# Side-chain swaps in an antibody against a tRNA-binding domain

The target is the tRNA-binding domain of methionine–tRNA ligase from Chromohalobacter salexigens.

Target sequence, whose residues are named without a prefix: DFAKLDLRIVRIAKAEYVEGAKKLLKLTLDLGGETRTVFSGIRAVYAPEALEGRLTVMVANLAPRKMRFGVSEGMVLAAGDKEGGIYLLSPDNGAEPGQRVS

Starting antibody Fv, with heavy (H:) and light (L:) chains each numbered sequentially: VH: EVQLVESGGGLVQPGGSLRLSCAASGFTFSKADMNWVRQAPGKGLEWVGEIEPKGPSYTTHYAESVKGRFTISRDDSKNSLYLQMNSLKTEDTAVYYCARELFIPLIGGLSASAFDPWGQGTTVTVSS VL: DIVMTQTPLSLSVTPGQPASISCKSSQSFLELIGGASLNWVLQKPGQSPQRLIYEISNRFSGVPDRFSGSGSGTDFTLKISRVEAEDVGVYYCMQTGLRTTFGQGTKLEIK

This is the structural model for those sequences.
């Protein structure tokens, strides 16, 4: 059920293009005491400069996934539509990195 | 309705040049990754190249068989994709399709992609 | 580049019978990019290509449920549970995770 997911507010500290992988951005996520590297399939919609500094929501308790480009340590949540739209989730003002979503 | 319509095909001699156009409608063209694919008579599909949406600039990628001879460009204000073909060879004879590459979010935070839609194609014949 | 190899290259099927098309990639997508961008496309006679299946097994809207995709690693399969006359054409697998590449195509005919 929902309680099995560890959903956290995170800040996108850094966003970078991934050479050789046209679908991915490499995100460095600030969880308020630690950082995570996550590869996210949002490159088609979001440029790195539009992401850096933003708060968003991650799943923090996924097993790391080894990839050619590095290890992905979680997942950033997004809503999508069938026309290629990808929409990150953002908290209201006052949220801080590391807060648990329940 | 999402549509792509190619134009500009025709008969051209080896060594010649031709410019194809692809008119887009029904979606936000400026955010779309766009591709050219060709099909020689009686043959399978061959990817020609792509142009990404604008980041700092437009990034293009090409199949080795056309690199240096073909140039993909786009005009986001006109919802138009272009293929400039120079130094044409008889083996460039094909139907040329444009296709939008649709990015589809996946569980796990990654994306798949697929070509949707495809245009109807425009025929290029390179012959003496 | 990733090479996509289809078998068979040609199929002749009695209407109502199943059909199966294999596609093998030269490298595993999971190990390269953490997921698969393996698609199936149909080109009916005299028409442009049209989408069928994305991400191994997901049908696009309007694609009949007699079409199904499966596979993992380097081995992928498209199945048609009951072939109909409208299914005639050439089927291509393709990958879009890296520089796009297509299989050779499998021509499906009704006998």
């Amino acid at each position: 059920d929902f309680a099995k997911l560890d959903l956290r507010i995170v800040r996108i500290a850094k966003a970078e293009y991934v050479e050789g992988a046209k679908k991915l951005l490499k995100l460095t996520l600030d969880l308020g005491g630690e950082t995570r590297t996550v590869f996210s399939g949002i490159r088609a919609v979001y440029a790195p400069e539009a992401l850096e500094g933003r708060l968003t929501v991650m799943v923090a308790n996924l097993a790391p996934r080894k990839m050619r480009f590095g290890v992905s340590e979680g997942m950033v949540l997004a809503a999508g539509d069938k026309e290629g739209g990808i929409y990150l989730l953002s908290p209201d003002n006052g949220a801080e990195p590391g807060q648990r979503v329940s | 309705e999402v549509q792509l319509v190619e134009s500009g095909g025709g008969l051209v001699q080896p060594g010649g040049s031709l410019r194809l156009s692809c008119a887009a409608s029904g979606f936000t063209f400026s955010k779309a990754d766009m591709n050219w694919v060709r099909q020689a008579p009686g043959k399978g599909l061959e990817w020609v190249g792509e142009i990404e949406p604008k980041g700092p600039s437009y990034t293009t990628h090409y199949a080795e068989s056309v690199k240096g001879r073909f140039t993909i460009s786009r005009d986001d204000s006109k919802n138009s994709l272009y293929l400039q073909m120079n130094s044409l060879k008889t083996e460039d004879t094909a139907v040329y399709y444009c296709a939008r590459e649709l990015f589809i979010p996946l569980i796990g935070g990654l994306s798949a992609s697929a070509f949707d839609p495809w245009g109807q194609g425009t025929t290029v014949t390179v012959s003496s | 580049d990733i090479v996509m190899t289809q078998t068979p290259l040609s199929l002749s099927v009695t209407p109502g019978q199943p059909a199966s098309i294999s596609c093998k990639s030269s490298q595993s997508f999971l190990e390269l990019i953490g997921g698969a961008s393996l698609n199936w496309v149909l080109q009916k006679p005299g028409q442009s290509p049209q989408r069928l299946i994305y991400e191994i097994s997901n049908r696009f809207s309007g694609v009949p449920d007699r079409f199904s995709g499966s596979g993992s690693g380097t081995d992928f399969t498209l199945k048609i549970s009951r072939v109909e006359a409208e299914d005639v054409g050439v089927y291509y697998c393709m990958q879009t995770g890296l520089r796009t590449t297509f299989g050779q195509g499998t021509k499906l005919e009704i006998k």

None of these antibodies has been made or assayed; all structures and binding effects are predictions.

## The heavy-chain loops and CDR-L1

Round 1 swaps H:proline 56 to histidine in CDR-H2, where the proline only grazes the target's Tyr17. Predicted affinity is about the same, and the starting design remains the parent sequence. The histidine hydrogen-bonds to Tyr17 and the Arg43 backbone and rests against Arg43, but these added contacts bring no clear benefit here.

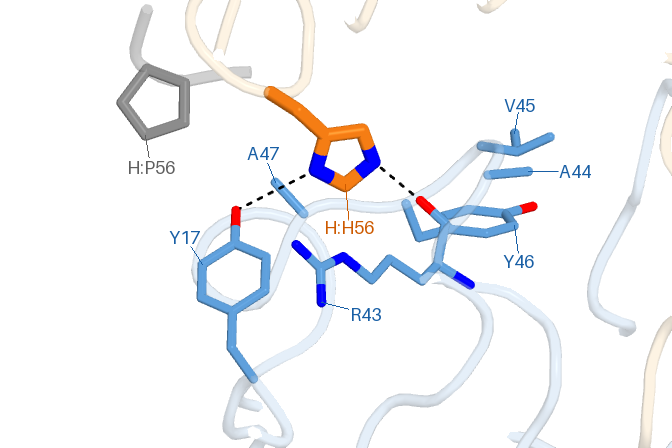
H:proline 56 to histidine near Tyr17 and Arg43, with the old binder overlaid on the new pose, the old side chain gray, the new one orange and target residues blue. The close-ups each come from a single predicted structure, whose polar contacts are dashed; the discussion ignores those that don't recur across predictions.

Round 2 changes H:leucine 102 to tyrosine in CDR-H3, where the leucine lies against Glu83 and Gly84. Computed binding hardly moves, so leucine stays. The tyrosine cannot be placed reliably, leaving no contacts to interpret.

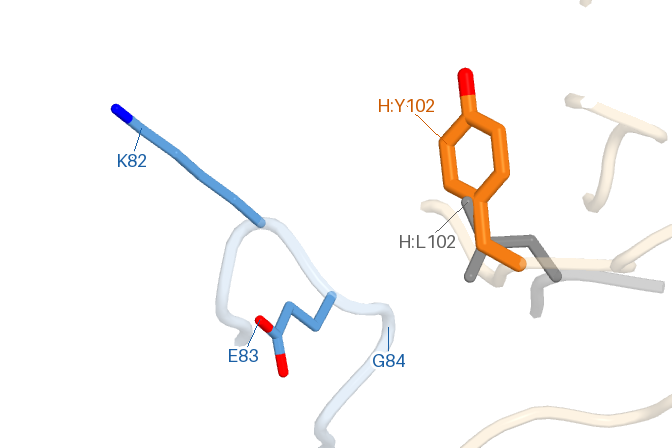
H:leucine 102 to tyrosine beside Lys82, Glu83 and Gly84.

Round 3 swaps L:glycine 35 to glutamate at a CDR-L1 position with no steady target contact. The result is a large predicted gain, and the swap enters the parent sequence. L:Glu35 forms a salt bridge with Arg68, leans on Phe69 and hydrogen-bonds to Lys23 through its backbone. Elsewhere, H:Arg100 pairs with Glu83 and H:Phe103 meets Lys22. An acidic side chain probably suits this basic patch and helps settle the wider interface.

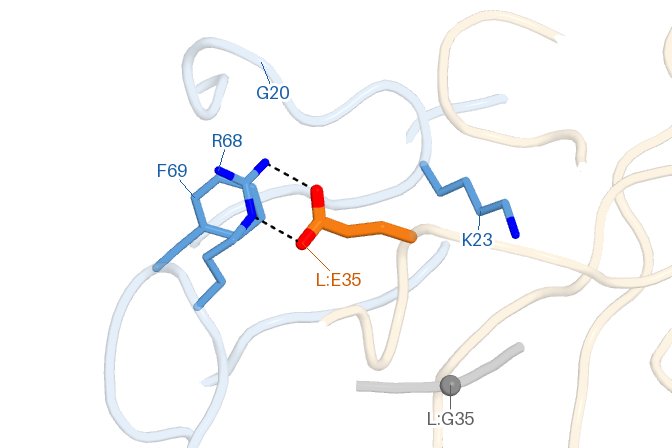
L:glycine 35 to glutamate near Lys23, Arg68 and Phe69, with the old binder overlaid on the new pose.

## CDR-H2 and CDR-H3

Round 4 shortens H:glutamate 50 to aspartate in CDR-H2, where the glutamate makes a salt bridge with Lys22. Predicted affinity holds level, and the swap is not kept. Aspartate makes the same bridge, suggesting that the flexible lysine can reach either acid.

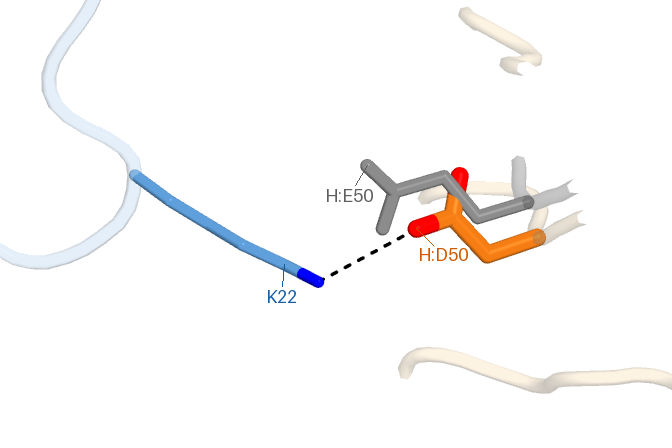
H:glutamate 50 to aspartate beside Lys22.

Round 5 combines H:proline 56 to glutamine, H:arginine 100 to serine and H:leucine 110 to isoleucine. In the parent sequence, the proline has no steady contact, the arginine pairs with Glu83, and the leucine brushes Leu24, Phe39, Gly41, Arg65 and Met67. Computed binding goes down sharply, and all three are dropped. No dependable pose emerges. Removing the charge or reshaping CDR-H3 could be responsible, but no single swap can be blamed.

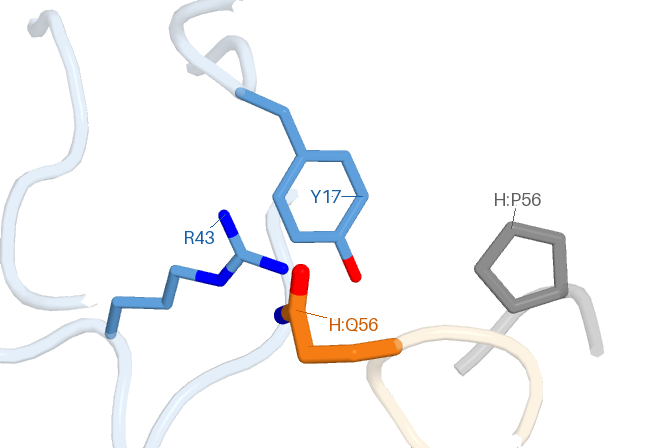
H:proline 56 to glutamine near Tyr17 and Arg43, with the variant overlaid on the earlier pose.

Round 6 changes H:serine 111 to isoleucine in CDR-H3. The serine sits against Gly41 and hydrogen-bonds to that residue's backbone, while its own backbone bonds to Lys23. Predicted affinity decreases, so serine stays. Isoleucine keeps the packing and the Lys23 bond but has no hydroxyl to offer Gly41. The backbone bond from H:Gly109 to Gly41 also disappears, as does H:Pro105's contact with Ile86, suggesting that a small polar residue holds this loop in place.

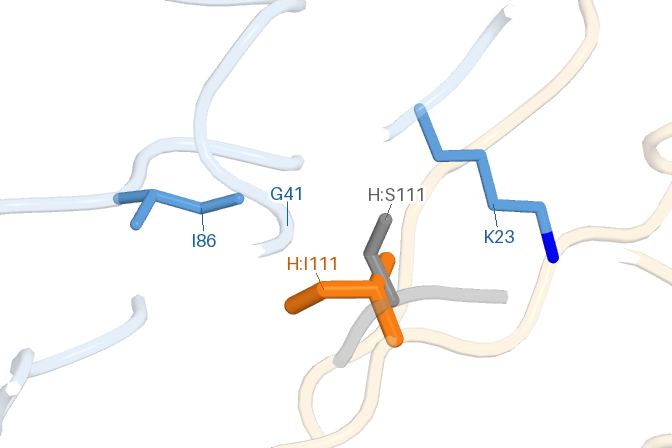
H:serine 111 to isoleucine with Lys23, Gly41 and Ile86.

Next door, round 7 swaps H:alanine 112 to leucine, where the alanine makes only glancing contact with Lys23. This brings a predicted loss and is discarded. Leucine engages Lys23 no more closely, and H:Pro105 loses its contact with Ile86, so the extra bulk may displace the loop.

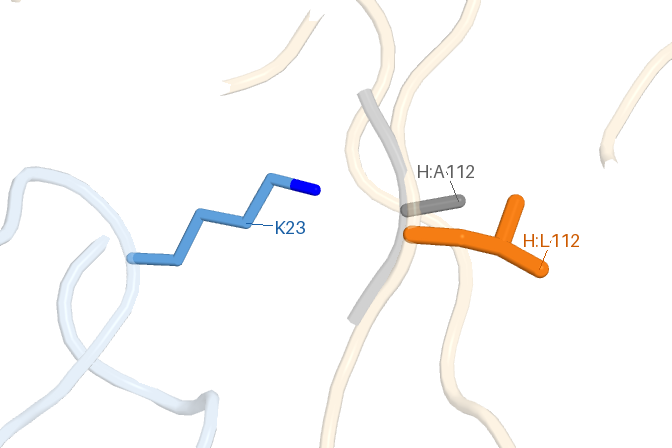
H:alanine 112 to leucine beside Lys23.

Round 8 changes H:glycine 55 to isoleucine in CDR-H2, where the glycine has no consistent partner. Computed binding goes up, and the parent sequence takes the swap. H:Ile55 packs against Ala47, probably burying nonpolar surface that glycine cannot reach.

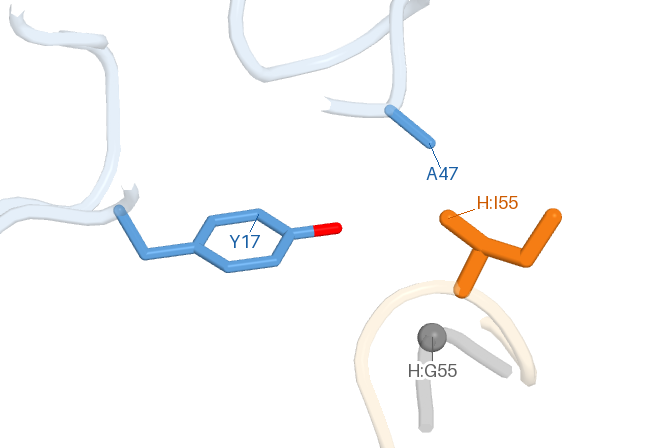
H:glycine 55 to isoleucine near Tyr17 and Ala47.

Round 9 tries H:leucine 102 to tyrosine in the updated parent sequence, where the leucine rests on Glu83. This time predicted affinity decreases, and leucine is retained. Tyrosine hydrogen-bonds to the Lys82 backbone, while H:Arg100 loses its bridge to Glu83 and H:Ser113 its bond to Lys23. Those losses need not be the cause, but the contrast with round 2 suggests that the ring's effect depends on the surrounding sequence.

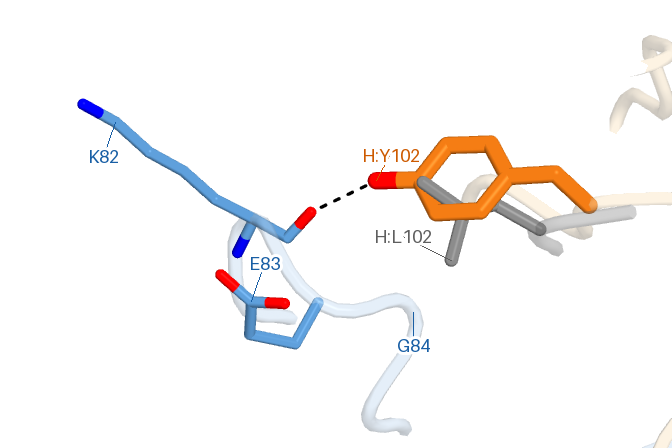
H:leucine 102 to tyrosine near Lys82, Glu83 and Gly84.

## CDR-L1 and the middle of CDR-H3

Round 10 swaps L:glycine 34 to valine, where the glycine lightly touches Lys23, Leu24 and Met67. A large predicted loss follows, and glycine stays. The valine's placement is uncertain, so contacts cannot explain the result. The loop may need glycine's small size or unusual backbone freedom.

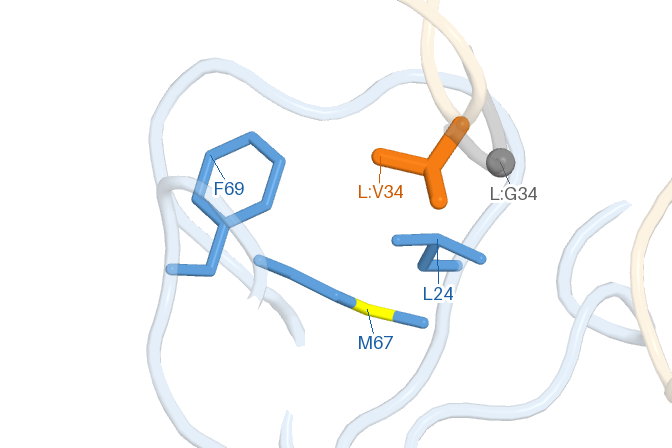
L:glycine 34 to valine near Leu24, Met67 and Phe69.

Round 11 changes H:proline 105 to leucine in CDR-H3, where the proline lies on Gly80 and Ile86. Predicted affinity increases, and the swap is carried forward. Leucine keeps both contacts and extends to Ala78 and Ala79. Broader nonpolar coverage of these strands apparently outweighs losing the links from H:Arg100 to Glu83 and H:Ser113 to Lys23.

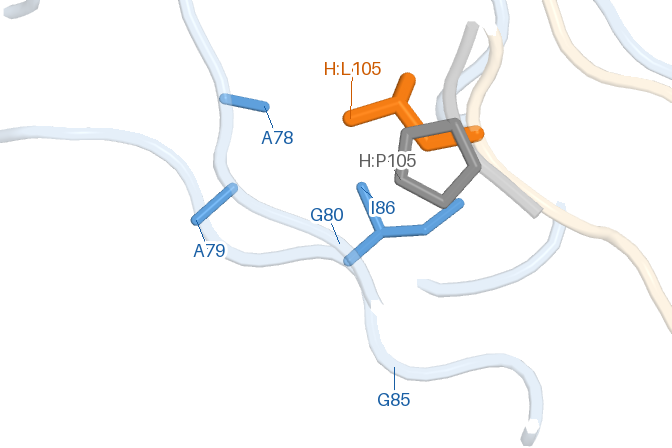
H:proline 105 to leucine beside Ala78, Ala79, Gly80 and Ile86.

Round 12 combines H:glutamate 101 to alanine, L:isoleucine 33 to glutamate and L:glycine 34 to alanine. H:Glu101 bridges from CDR-H3 to Lys22, L:Ile33 skims Arg65, Lys66 and Met67, and L:Gly34 brushes Lys23, Leu24 and Met67. Computed binding goes down steeply, and the set is rejected.

H:Ala101 has no steady contact, L:Glu33 only grazes the target, and L:Ala34 rests against Leu24. H:Asp33 picks up a bridge to Lys22, but H:Gly108 and H:Leu110 lose their hold on Arg65. Both the missing acid and crowding in CDR-L1 are plausible causes, and this round cannot separate them.

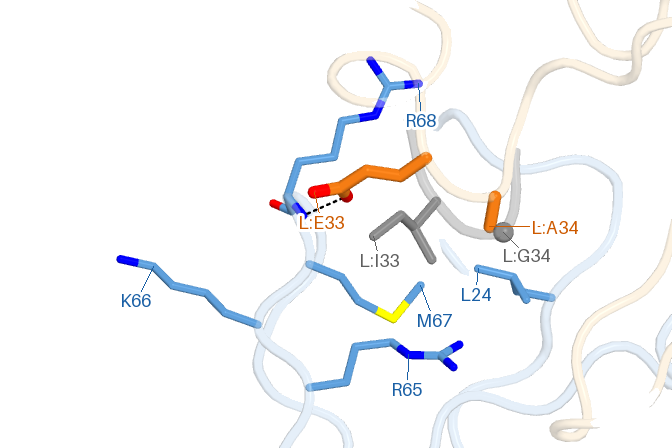
L:glycine 34 to alanine and L:isoleucine 33 to glutamate near Leu24 and Arg65 through Arg68.

Round 13 swaps L:serine 37 to valine in CDR-L1, where the serine hydrogen-bonds to Lys23. There is a predicted loss, so serine remains. Valine scarcely contacts Lys23, and the H:Ser111 backbone also loses its bond to that lysine, although H:Leu110 gains contact with Met67. A branched nonpolar group may disturb the lysine's position among its polar partners.

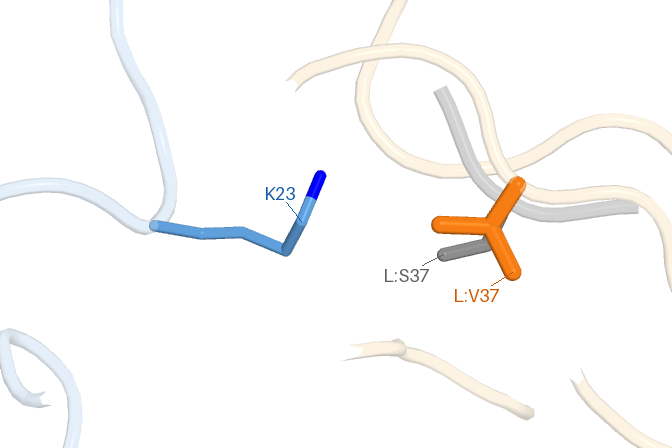
L:serine 37 to valine beside Lys23.

## Around the target's Tyr17 and Arg43

Round 14 joins H:proline 56 to histidine with H:serine 111 to threonine and L:isoleucine 33 to aspartate. The proline now rests on Tyr17, the serine bonds to Lys23 and Gly41, and the isoleucine skims Arg65 through Met67. Predicted affinity is essentially unchanged, and the parent sequence stands.

Histidine bonds to Tyr17 and the Arg43 backbone, threonine preserves both of serine's hydrogen bonds, and aspartate bridges to Arg68 while packing along Met67 through Phe69. These additions may be offset by lost contacts, as H:Phe103 leaves Lys22 and both H:Gly108 and H:Leu110 leave Arg65.

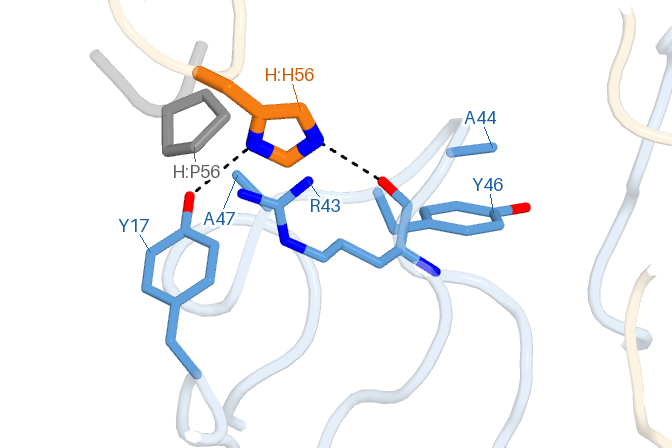
H:proline 56 to histidine near Tyr17, Arg43 and Ala47.

Round 15 combines H:aspartate 33 to tryptophan in CDR-H1, H:glutamate 50 to tryptophan and H:proline 56 to histidine. The aspartate just reaches Lys22, the glutamate forms a salt bridge with it, and the proline lies on Tyr17. Computed binding goes up, and all three enter the parent sequence.

Both tryptophans pack against Lys22, and H:Trp33 also covers Arg43 and Ala44, bonding to the latter's backbone. H:His56 again bonds to Tyr17 and the Arg43 backbone and now touches Ala47, while H:Ile55 gains Val45 and Tyr46. Aromatic rings can cradle the long side chains of lysine and arginine, which may repay the lost salt bridge. The credit belongs to the set, since neither tryptophan is tried alone.

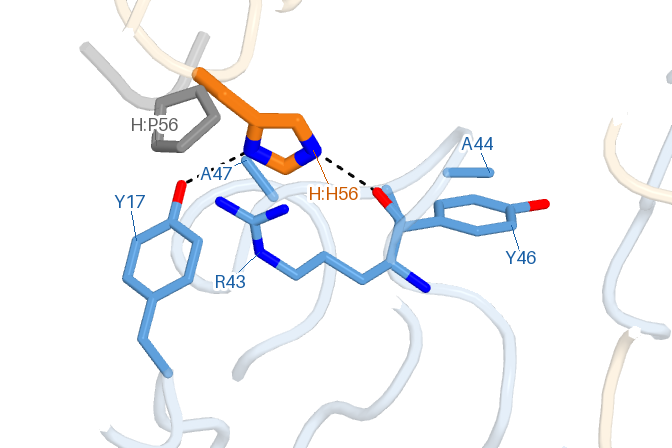
H:proline 56 to histidine among Tyr17, Arg43, Ala44, Tyr46 and Ala47.

## The light chain beside Lys82 and Lys23

Round 16 changes L:tyrosine 54 to tryptophan at a framework position that grazes Lys82. Computed binding stays about level, and tyrosine is kept. The larger ring finds no steady contact, suggesting that this position is peripheral.

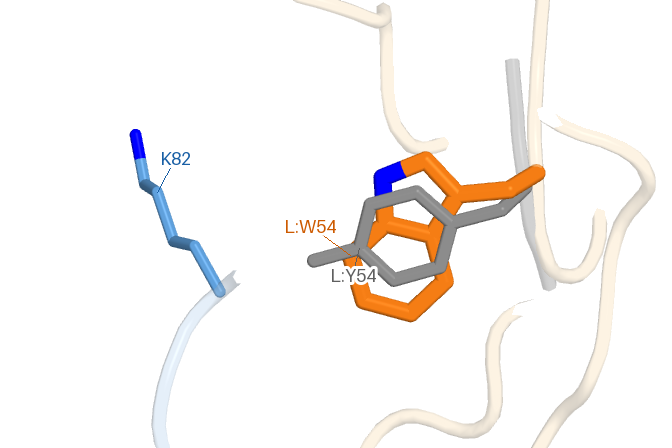
L:tyrosine 54 to tryptophan near Lys82.

Round 17 swaps L:serine 37 to glycine, where the serine still hydrogen-bonds to Lys23. Predicted affinity shows little change, and the parent sequence keeps serine. Glycine makes only faint contact with the lysine. The hydrogen bond thus appears dispensable, and valine's predicted loss more likely reflects its bulk.

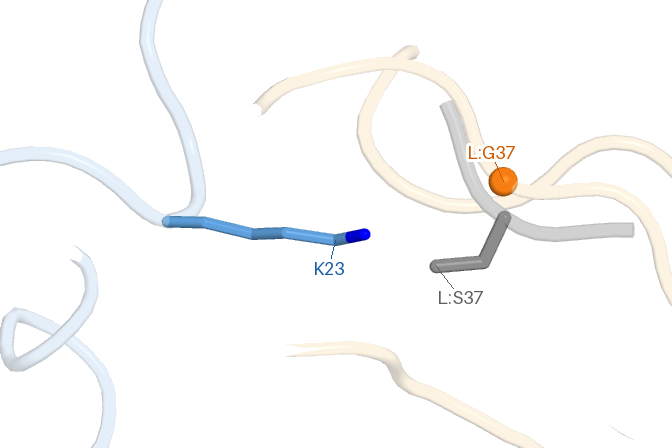
L:serine 37 to glycine beside Lys23.

## The whole interface

The best design comes from round 15 and shows a large predicted gain over the start. It carries H:Trp33, H:Trp50, H:Ile55, H:His56, H:Leu105 and L:Glu35.

Final sequence: VH: EVQLVESGGGLVQPGGSLRLSCAASGFTFSKAWMNWVRQAPGKGLEWVGWIEPKIHSYTTHYAESVKGRFTISRDDSKNSLYLQMNSLKTEDTAVYYCARELFILLIGGLSASAFDPWGQGTTVTVSS VL: DIVMTQTPLSLSVTPGQPASISCKSSQSFLELIGEASLNWVLQKPGQSPQRLIYEISNRFSGVPDRFSGSGSGTDFTLKISRVEAEDVGVYYCMQTGLRTTFGQGTKLEIK

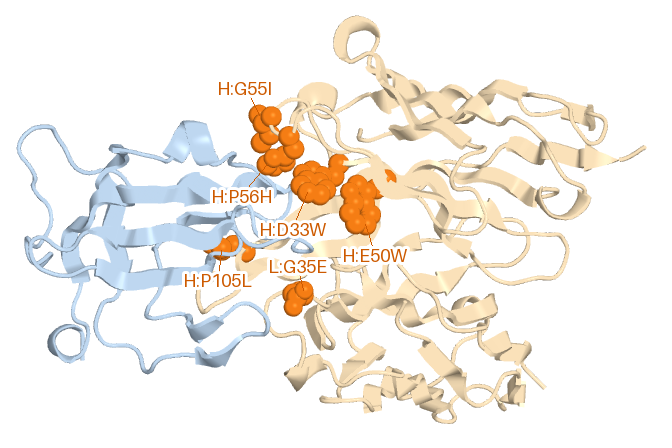
The final complex, with the target pale blue, the binder pale orange and side chains that differ from the start as orange spheres.

The predictions favor an acid facing Arg68, with L:Glu35 giving the largest computed gain of any round. They also favor nonpolar side chains at two sites: H:Leu105 on Ala78 through Gly80 and Ile86, and H:Ile55 along the loop from Val45 to Ala47. Around Tyr17, Lys22 and Arg43, they prefer the rings of H:Trp33, H:Trp50 and H:His56 as a group, alongside salt bridges from H:Glu101 to Lys22 and H:Glu52 to Arg43.

Elsewhere the predictions favor small residues: L:Gly34, H:Ala112, serine or glycine at L:37, and a hydroxyl-bearing side chain at H:111 for the Gly41 backbone. They argue against branched nonpolar side chains at those four positions and against tyrosine at H:102. H:Arg100 and H:Glu101 are best left charged, though the evidence for both comes only from combined swaps.